# Editing a minibinder against a DUF1907 protein

The target is a DUF1907 domain-containing protein from Strongyloidea nematodes, possibly just one domain of it. The binding site is a face of beta strands bordered by loops.

Target sequence: MGDLGVSAQPGPGEVVHIKCSQRIGKESFPQCIQESLARHYGQSCVSLAGIFALLRGNASVHIAPDFPDKSFRSREEFDQWLQIFNLSAPLICASVINSYDPGFGLRMHHTHCYSSHNDAGHFNNDITPETVEYEGWFTAAEKIYRID

The starting 75-residue minibinder: MKIRLEIINESELVTLFRLYIDDKLKANVLATNFGIAFLIPGGKIVVFNEDIKDPKKDLEEFKKKVKEKIEEKGF

Structure prediction before any mutation:
């Protein structure tokens, strides 16, 4: 997947439809979209919210397991508690993507995914660049939301 | 309430609908065999993990499921 063009801001009820196959660079699908928005809009703050599917391939996803029995003593202990999984397509992902942070501490992109096995977690990237296929539908966001 | 679903796009794994309630645009709805996602104008996203075999085969049953999910989350 090379550079992605985002050429138009969708109107109310309209969606930007994106299809991509094969990842060429290291940046994830939502990161590629974020970088395209940033290039196009500069310091104008534009946000997209959308849903994409990983149609073929595998993804690295992390989840928090069930709440632990003990308190964490450090951030490092908390990070070790998180679990990383290799999940196979199909995955449905909800993503919020921002073109520019005007000083609010925004995440530039944030993506949660759901599998056919009732797993849910944070999408890191596909791990199958040669075979991956994505299809996504995005619209303009009026407010910045975290997707949980 | 009157629910109308208009198919916008179809792929092998995903059907995308435009959802109207009482003749007003409510959301874009993405249906798969393991989930329903609502993309609401303004950017709110709501996802349910549901087994949706074929929403086009029994559209009235799918409309009922959509109505249930809207009422469950209150959107």
């Amino acid at each position: 997947m090379g550079d992605l063009g985002v050429s138009a801001q969708p109107g109310p009820g309209e969606v930007v439809h994106i299809k991509c196959s094969q990842r060429i660079g290291k940046e994830s699908f939502p990161q590629c979209i974020q970088e395209s928005l940033a290039r196009h809009y500069g310091q104008s703050c534009v946000s997209l919210a959308g849903i994409f599917a990983l149609l073929r391939g595998n993804a690295s996803v992390h989840i928090a397991p069930d709440f632990p029995d003990k308190s964490f003593r450090s951030r490092e202990e908390f990070d070790q508690w998180l679990q990383i999984f290799n999940l196979s397509a199909p995955l449905i992902c909800a993503s919020v993507i921002n073109s520019y942070d005007p000083g609010f501490g925004l995440r530039m992109h944030h993506t949660h995914c759901y599998s056919s096995h009732n797993d849910a977690g944070h999408f890191n990237n596909d791990i199958t660049p040669e075979t991956v296929e994505y299809e996504g539908w995005f619209t303009a966001a009026e407010k910045i939301y975290r997707i949980d | 309430m009157k629910i109308r679903l208009e198919i916008i796009n179809e792929s092998e794994l995903v059907t995308l609908f435009r959802l109207y309630i009482d003749d007003k645009l409510k959301a874009n709805v993405l249906a798969t065999n393991f989930g329903i996602a609502f993309l609401i104008p303004g950017g709110k996203i709501v996802v349910f993990n549901e087994d949706i075999k074929d929403p086009k085969k029994d559209l009235e049953e799918f409309k009922k499921k959509v109505k249930e999910k809207i009422e469950e989350k209150g959107f």

All structures and binding outcomes here are computed predictions, not measurements. Each variant is built on the best design so far, the working design, and compared with it. Edited residues always belong to the binder.

## L16->A/R18->Y

In the second strand, L16 rests on target W137 and R18 hydrogen-bonds to the backbone of target G13. Swapped into the starting design, the pair leaves predicted binding about the same and is not kept.

A16 still reaches W137, while Y18 only grazes target G13 and V15. Binder I8 and N9 pick up target V15 and W137, respectively, perhaps offsetting the lost bond.

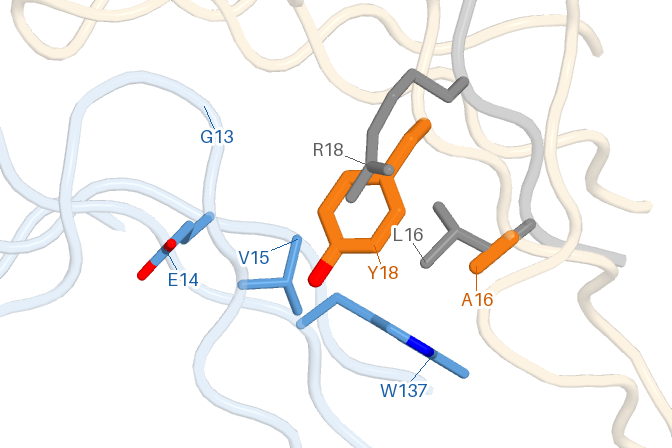
L16->A/R18->Y near target G13, V15 and W137, with old side chains gray, new ones orange and target residues blue. The close-ups each come from a single predicted structure, whose polar contacts are dashed; a bond that most other predictions lack is treated as absent in the text.

## F62->V

F62 sits in the binder's helix and has no lasting target contact. The edit is likely highly beneficial for binding, and it enters the working design.

V62 stays off the target too. Binder N28 gains target V15 and binder F34 loses target L91, which hardly explains so large a gain. Altered packing within the binder is one possibility.

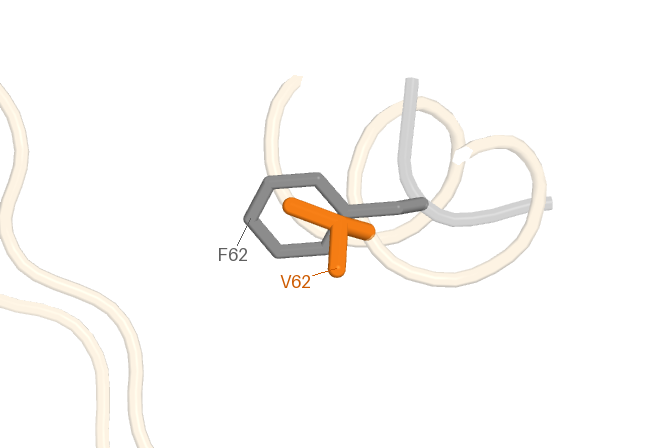
F62->V, with the old binder overlaid on the new pose and no target residue close enough to draw.

## F17->Y/N49->R

F17, in the second strand, brushes target W137, and N49, in the fifth, now only skims target N118. The computed verdict is favorable, and both edits carry forward.

Y17 makes no consistent contact. R49 hydrogen-bonds to the target's S115 backbone and to N118, against which it also packs. Arginine's reach plausibly helps at this polar edge, though neither edit is tested alone.

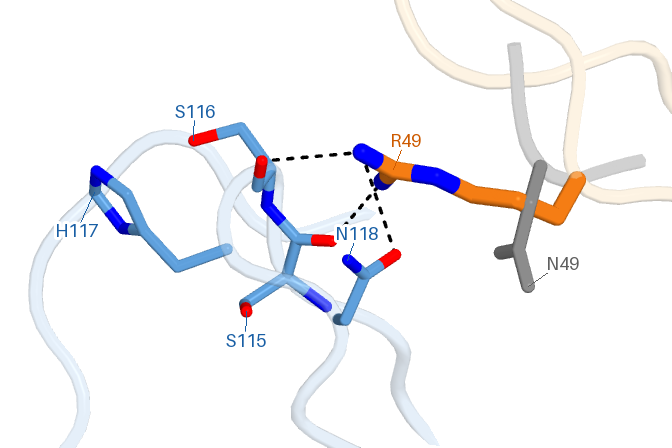
N49->R beside target S115, S116, H117 and N118.

## S11->R

S11, in the first strand, hydrogen-bonds to target E135 and lies against W137. The prediction is enhanced binding, so R11 stays.

The pose shifts, with R11 lying on target L55 and forming a salt bridge to E133. Binder N9 takes over E135, and binder I8 takes over W137. Arginine seems suited to this mixed patch, offering both a nonpolar stem and a positive tip.

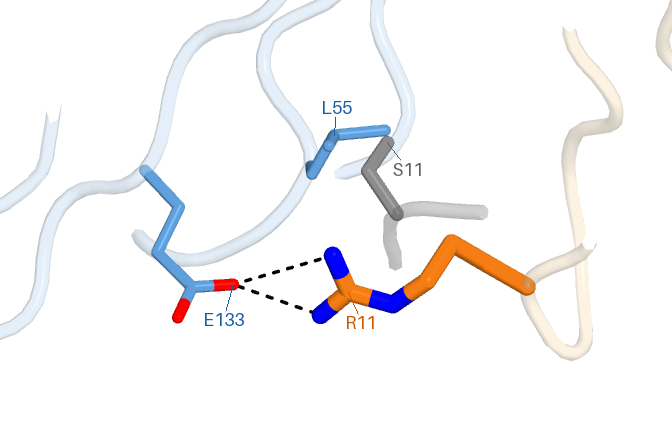
S11->R near target L55 and E133, with the old binder overlaid on the new pose.

## L25->K

L25, in the third strand, makes no sustained target contact. Placed in the working design, lysine does not appreciably alter predicted binding and is dropped.

K25 also stays clear of the target, which probably explains the tolerance, although binder N28 loses its hydrogen bond to target W137.

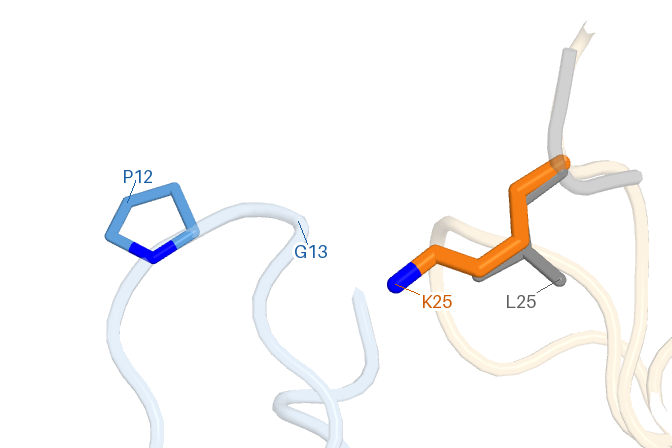
L25->K near target P12 and G13.

## F34->Y

F34 extends from a loop onto target P90, I92, Y114, S115 and S116. Tyrosine is likely detrimental to binding, so F34 remains.

Y34 hydrogen-bonds to the backbone of target P90, I92 and Y114, but both it and binder L30 stop packing on I92. The new bonds may not repay the cost of burying a hydroxyl and disturbing nonpolar contacts.

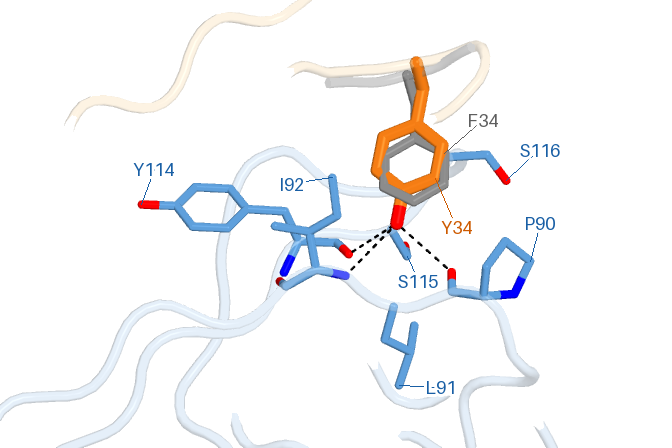
F34->Y among target P90, I92, Y114, S115 and S116.

## F38->R

F38, in the fourth strand, has only a glancing contact with target I51. The modelled verdict is strongly unfavorable, and the edit is discarded.

R38 has no persistent target contact. Further off, binder I8 and N28 lose their contacts with target W137. F38 may support the binder's own fold, a job that a charged side chain would do poorly.

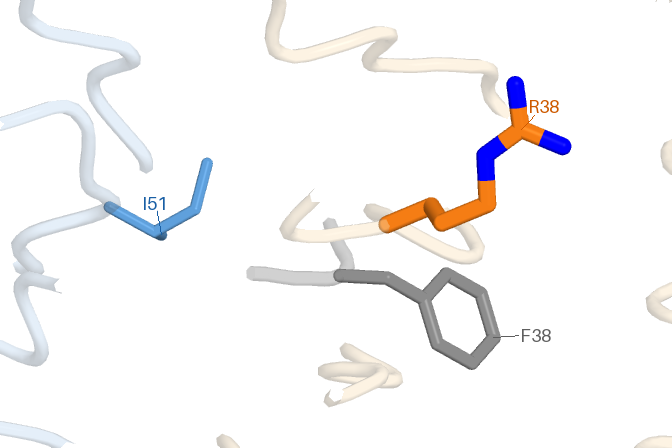
F38->R near target I51.

## F34->D/I45->H

F34 covers the target patch around P90 and Y114, while I45, in the fifth strand, sits on target A49, G50, I51 and A94. The predicted call is sharply reduced binding, and neither edit is kept.

No reliable pose emerges, so new contacts cannot be read. Both edits put polar groups on largely nonpolar surfaces, and either could be responsible.

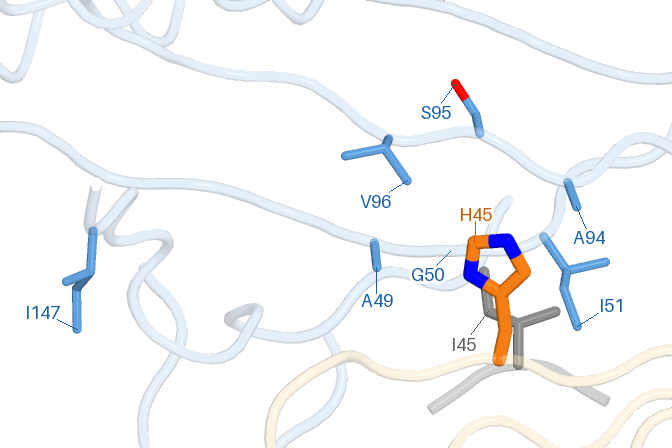
I45->H near target A49, G50, I51 and A94.

## L13->S/R49->M

Loop residue L13 touches target P90, and R49 hydrogen-bonds to the backbone of target S115 and N118. Together, the edits leave expected binding essentially unchanged and are not adopted.

S13 still meets P90, and M49 packs on target Y114. Packing may substitute for arginine's hydrogen bonds, suggesting they are not essential.

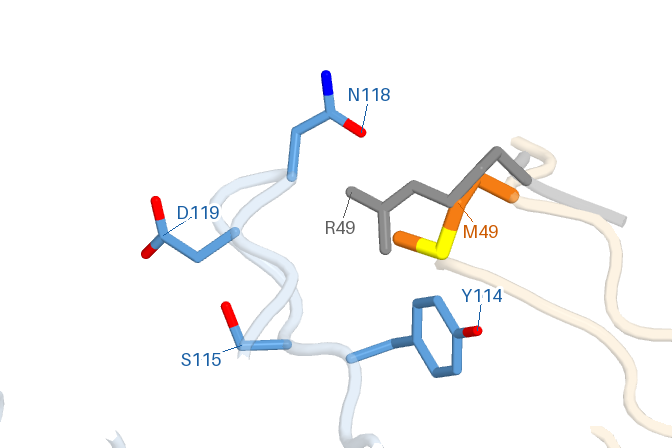
R49->M beside target Y114, S115, N118 and D119.

## F34->M/L39->H

F34 occupies its patch by target I92, and L39, in the fourth strand, spans target G50, I51, W137, F138 and T139. The pair is likely very damaging to binding and is rejected.

The modelled placement is too uncertain to assign contacts. Methionine lacks the flat ring and histidine adds polarity to a greasy site, but their effects cannot be separated.

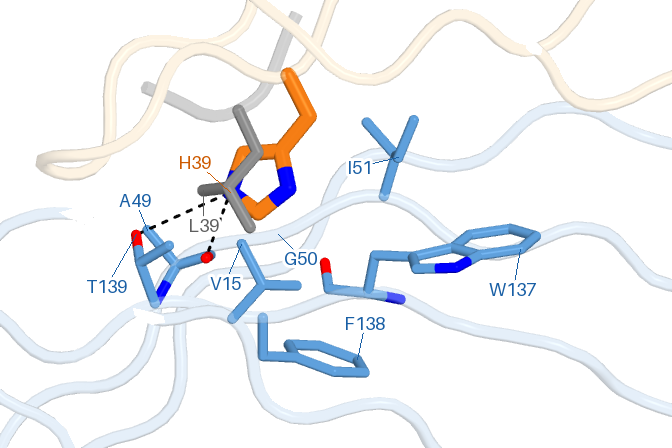
L39->H among target G50, I51, W137, F138 and T139.

## T15->V/I40->L

Neither T15, in the second strand, nor I40, in the fourth, holds a target contact. The computed verdict is favorable, and both edits join the working design.

V15 remains off the target and L40 just brushes target T139. Binder F34 regains target L91, while binder L30 loses target I92. These small changes leave the gain unexplained.

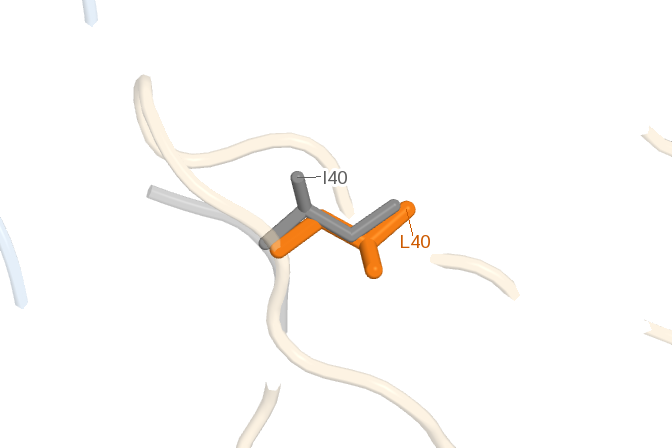
I40->L, with no target residue close enough to draw.

## Y17->L/G42->Y

Y17 now grazes target W137, and G42, in a loop, makes a backbone-to-backbone hydrogen bond with target E142. The prediction is reduced binding, so the working design stands.

L17 still grazes W137, and Y42 keeps the bond while adding packing on E142. The contacts do not account for the decline. The loop may prefer glycine's flexibility, or L17 may fit the binder less well.

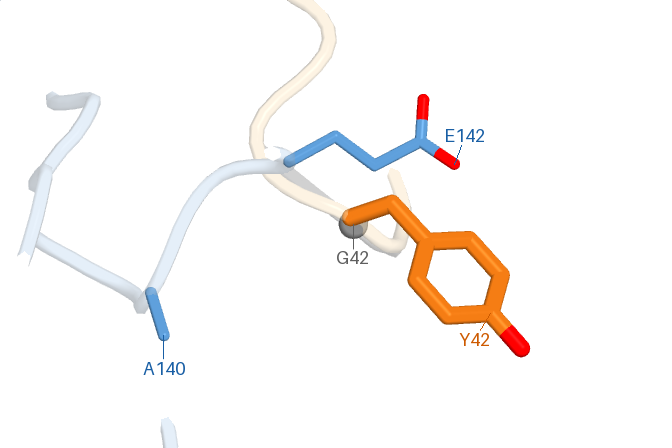
G42->Y beside target A140 and E142.

## T32->I

T32, in the third strand, rests on target I92. Swapped into the working design, isoleucine impairs predicted binding and is left out.

I32 reaches target P90 as well as I92, but binder V14 loses P90, and binder N28 and L30 lose contacts with target W137. Binder R11 gains a salt bridge to target E135 yet nears the like-charged target K19. The extra bulk may displace its neighbors.

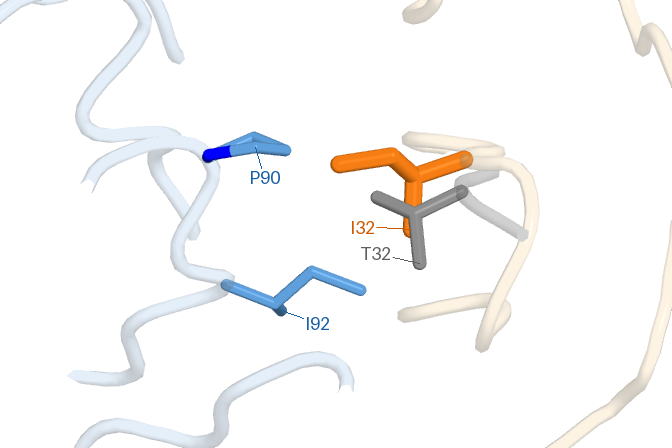
T32->I against target P90 and I92.

## F38->M/K44->Q

F38 skims target I51, and K44, in the fifth strand, has no regular target partner. The pair is likely neutral for binding and is not carried forward.

M38 also skims I51, and Q44 stays free. Given the arginine result, position 38 seems to need nonpolar character more than a ring.

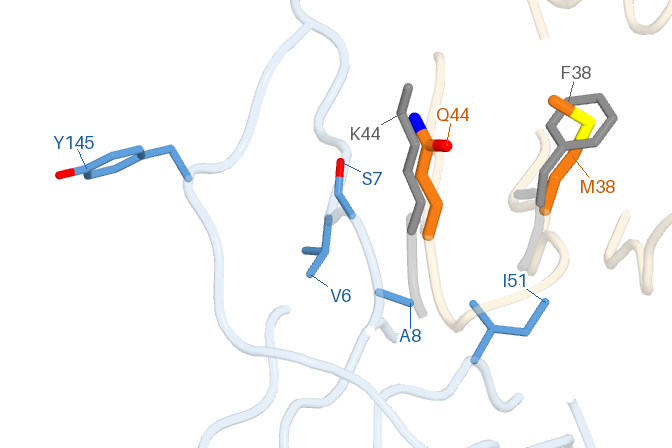
F38->M/K44->Q near target A8, I51 and Y145.

## L16->A

L16 now packs against target E135 and W137. The modelled verdict on alanine is strongly unfavorable, so leucine stays.

The variant yields no trustworthy pose. The same edit is tolerated alongside R18->Y in the starting design, so either the shifted interface depends more on leucine's bulk or Y18 compensates there.

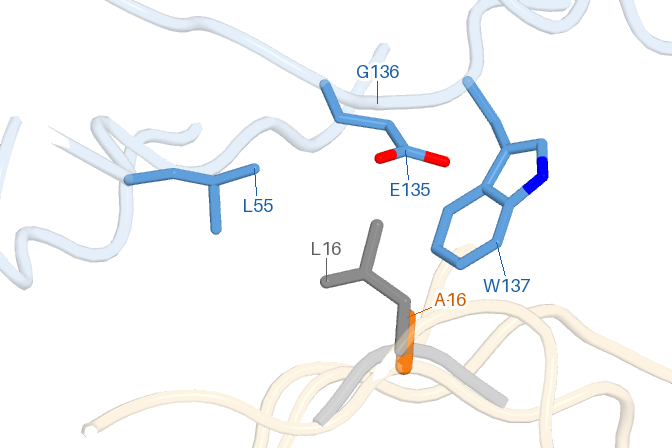
L16->A near target L55, E135 and W137, with the variant overlaid on the earlier design's pose.

## V14->Y/L40->R

V14, in the second strand, sits on target L55 and P90, while L40 lightly contacts target T139. The predicted call is much weaker binding, and both edits are discarded.

Y14 leaves P90, packs on target L55, E135 and W137, and hydrogen-bonds to E135. Binder I8, N9 and R11 lose their packing on those residues, suggesting crowding. R40 still only brushes T139, but its charge could also contribute.

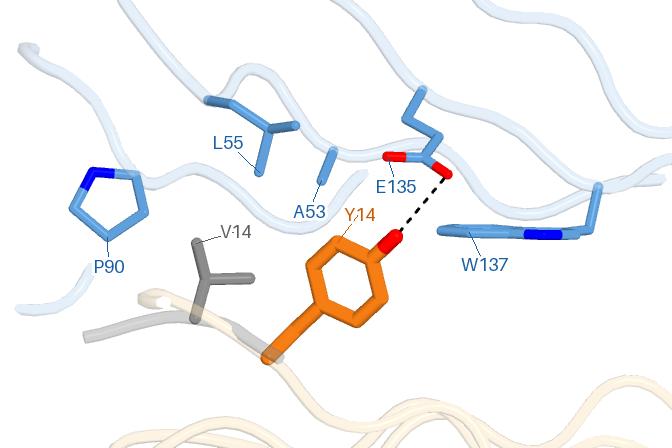
V14->Y among target L55, P90, E135 and W137.

## The resulting design

The best design carries S11->R/T15->V/F17->Y/I40->L/N49->R/F62->V. Its interface is confidently modelled, and its predicted binding is far better than the starting design's.

Final sequence: MKIRLEIINERELVVLYRLYIDDKLKANVLATNFGIAFLLPGGKIVVFREDIKDPKKDLEEVKKKVKEKIEEKGF

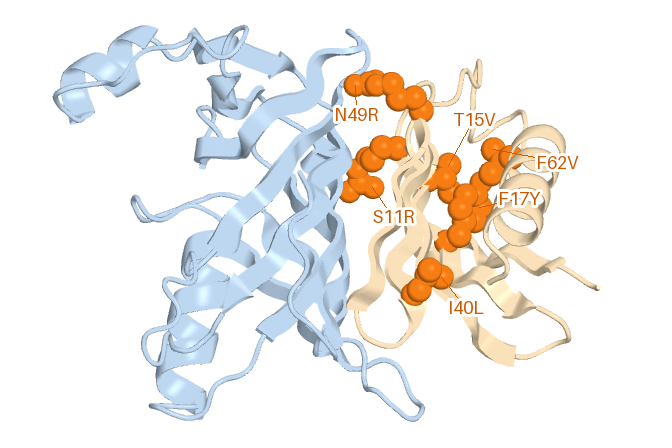
The final complex, with the target pale blue, the binder pale orange and side chains that differ from the start as orange spheres.

## What this target wants

The predictions favor a nonpolar center, with binder L30, A37, L39 and I45 around target I51, and binder I8, L16, L30 and L39 on target W137. Binder F34 covers the target's P90, I92 and Y114 patch, and compact residues appear to suit positions 14 and 32 nearby.

At the rim, the models favor binder R11 pairing with target E133. Binder N9, R18, N28 and the G42 backbone supply hydrogen bonds, and position 49 appears to accept either arginine or methionine. Away from the contacts, they favor valine at 62 and a nonpolar residue at 38.

The predictions argue against a hydroxyl on F34, charge at 38, isoleucine at 32 and, in this pose, trimming L16. Polar residues at 39 or 45 and tyrosine at 14 or 42 also look risky, though each is tested only alongside another edit.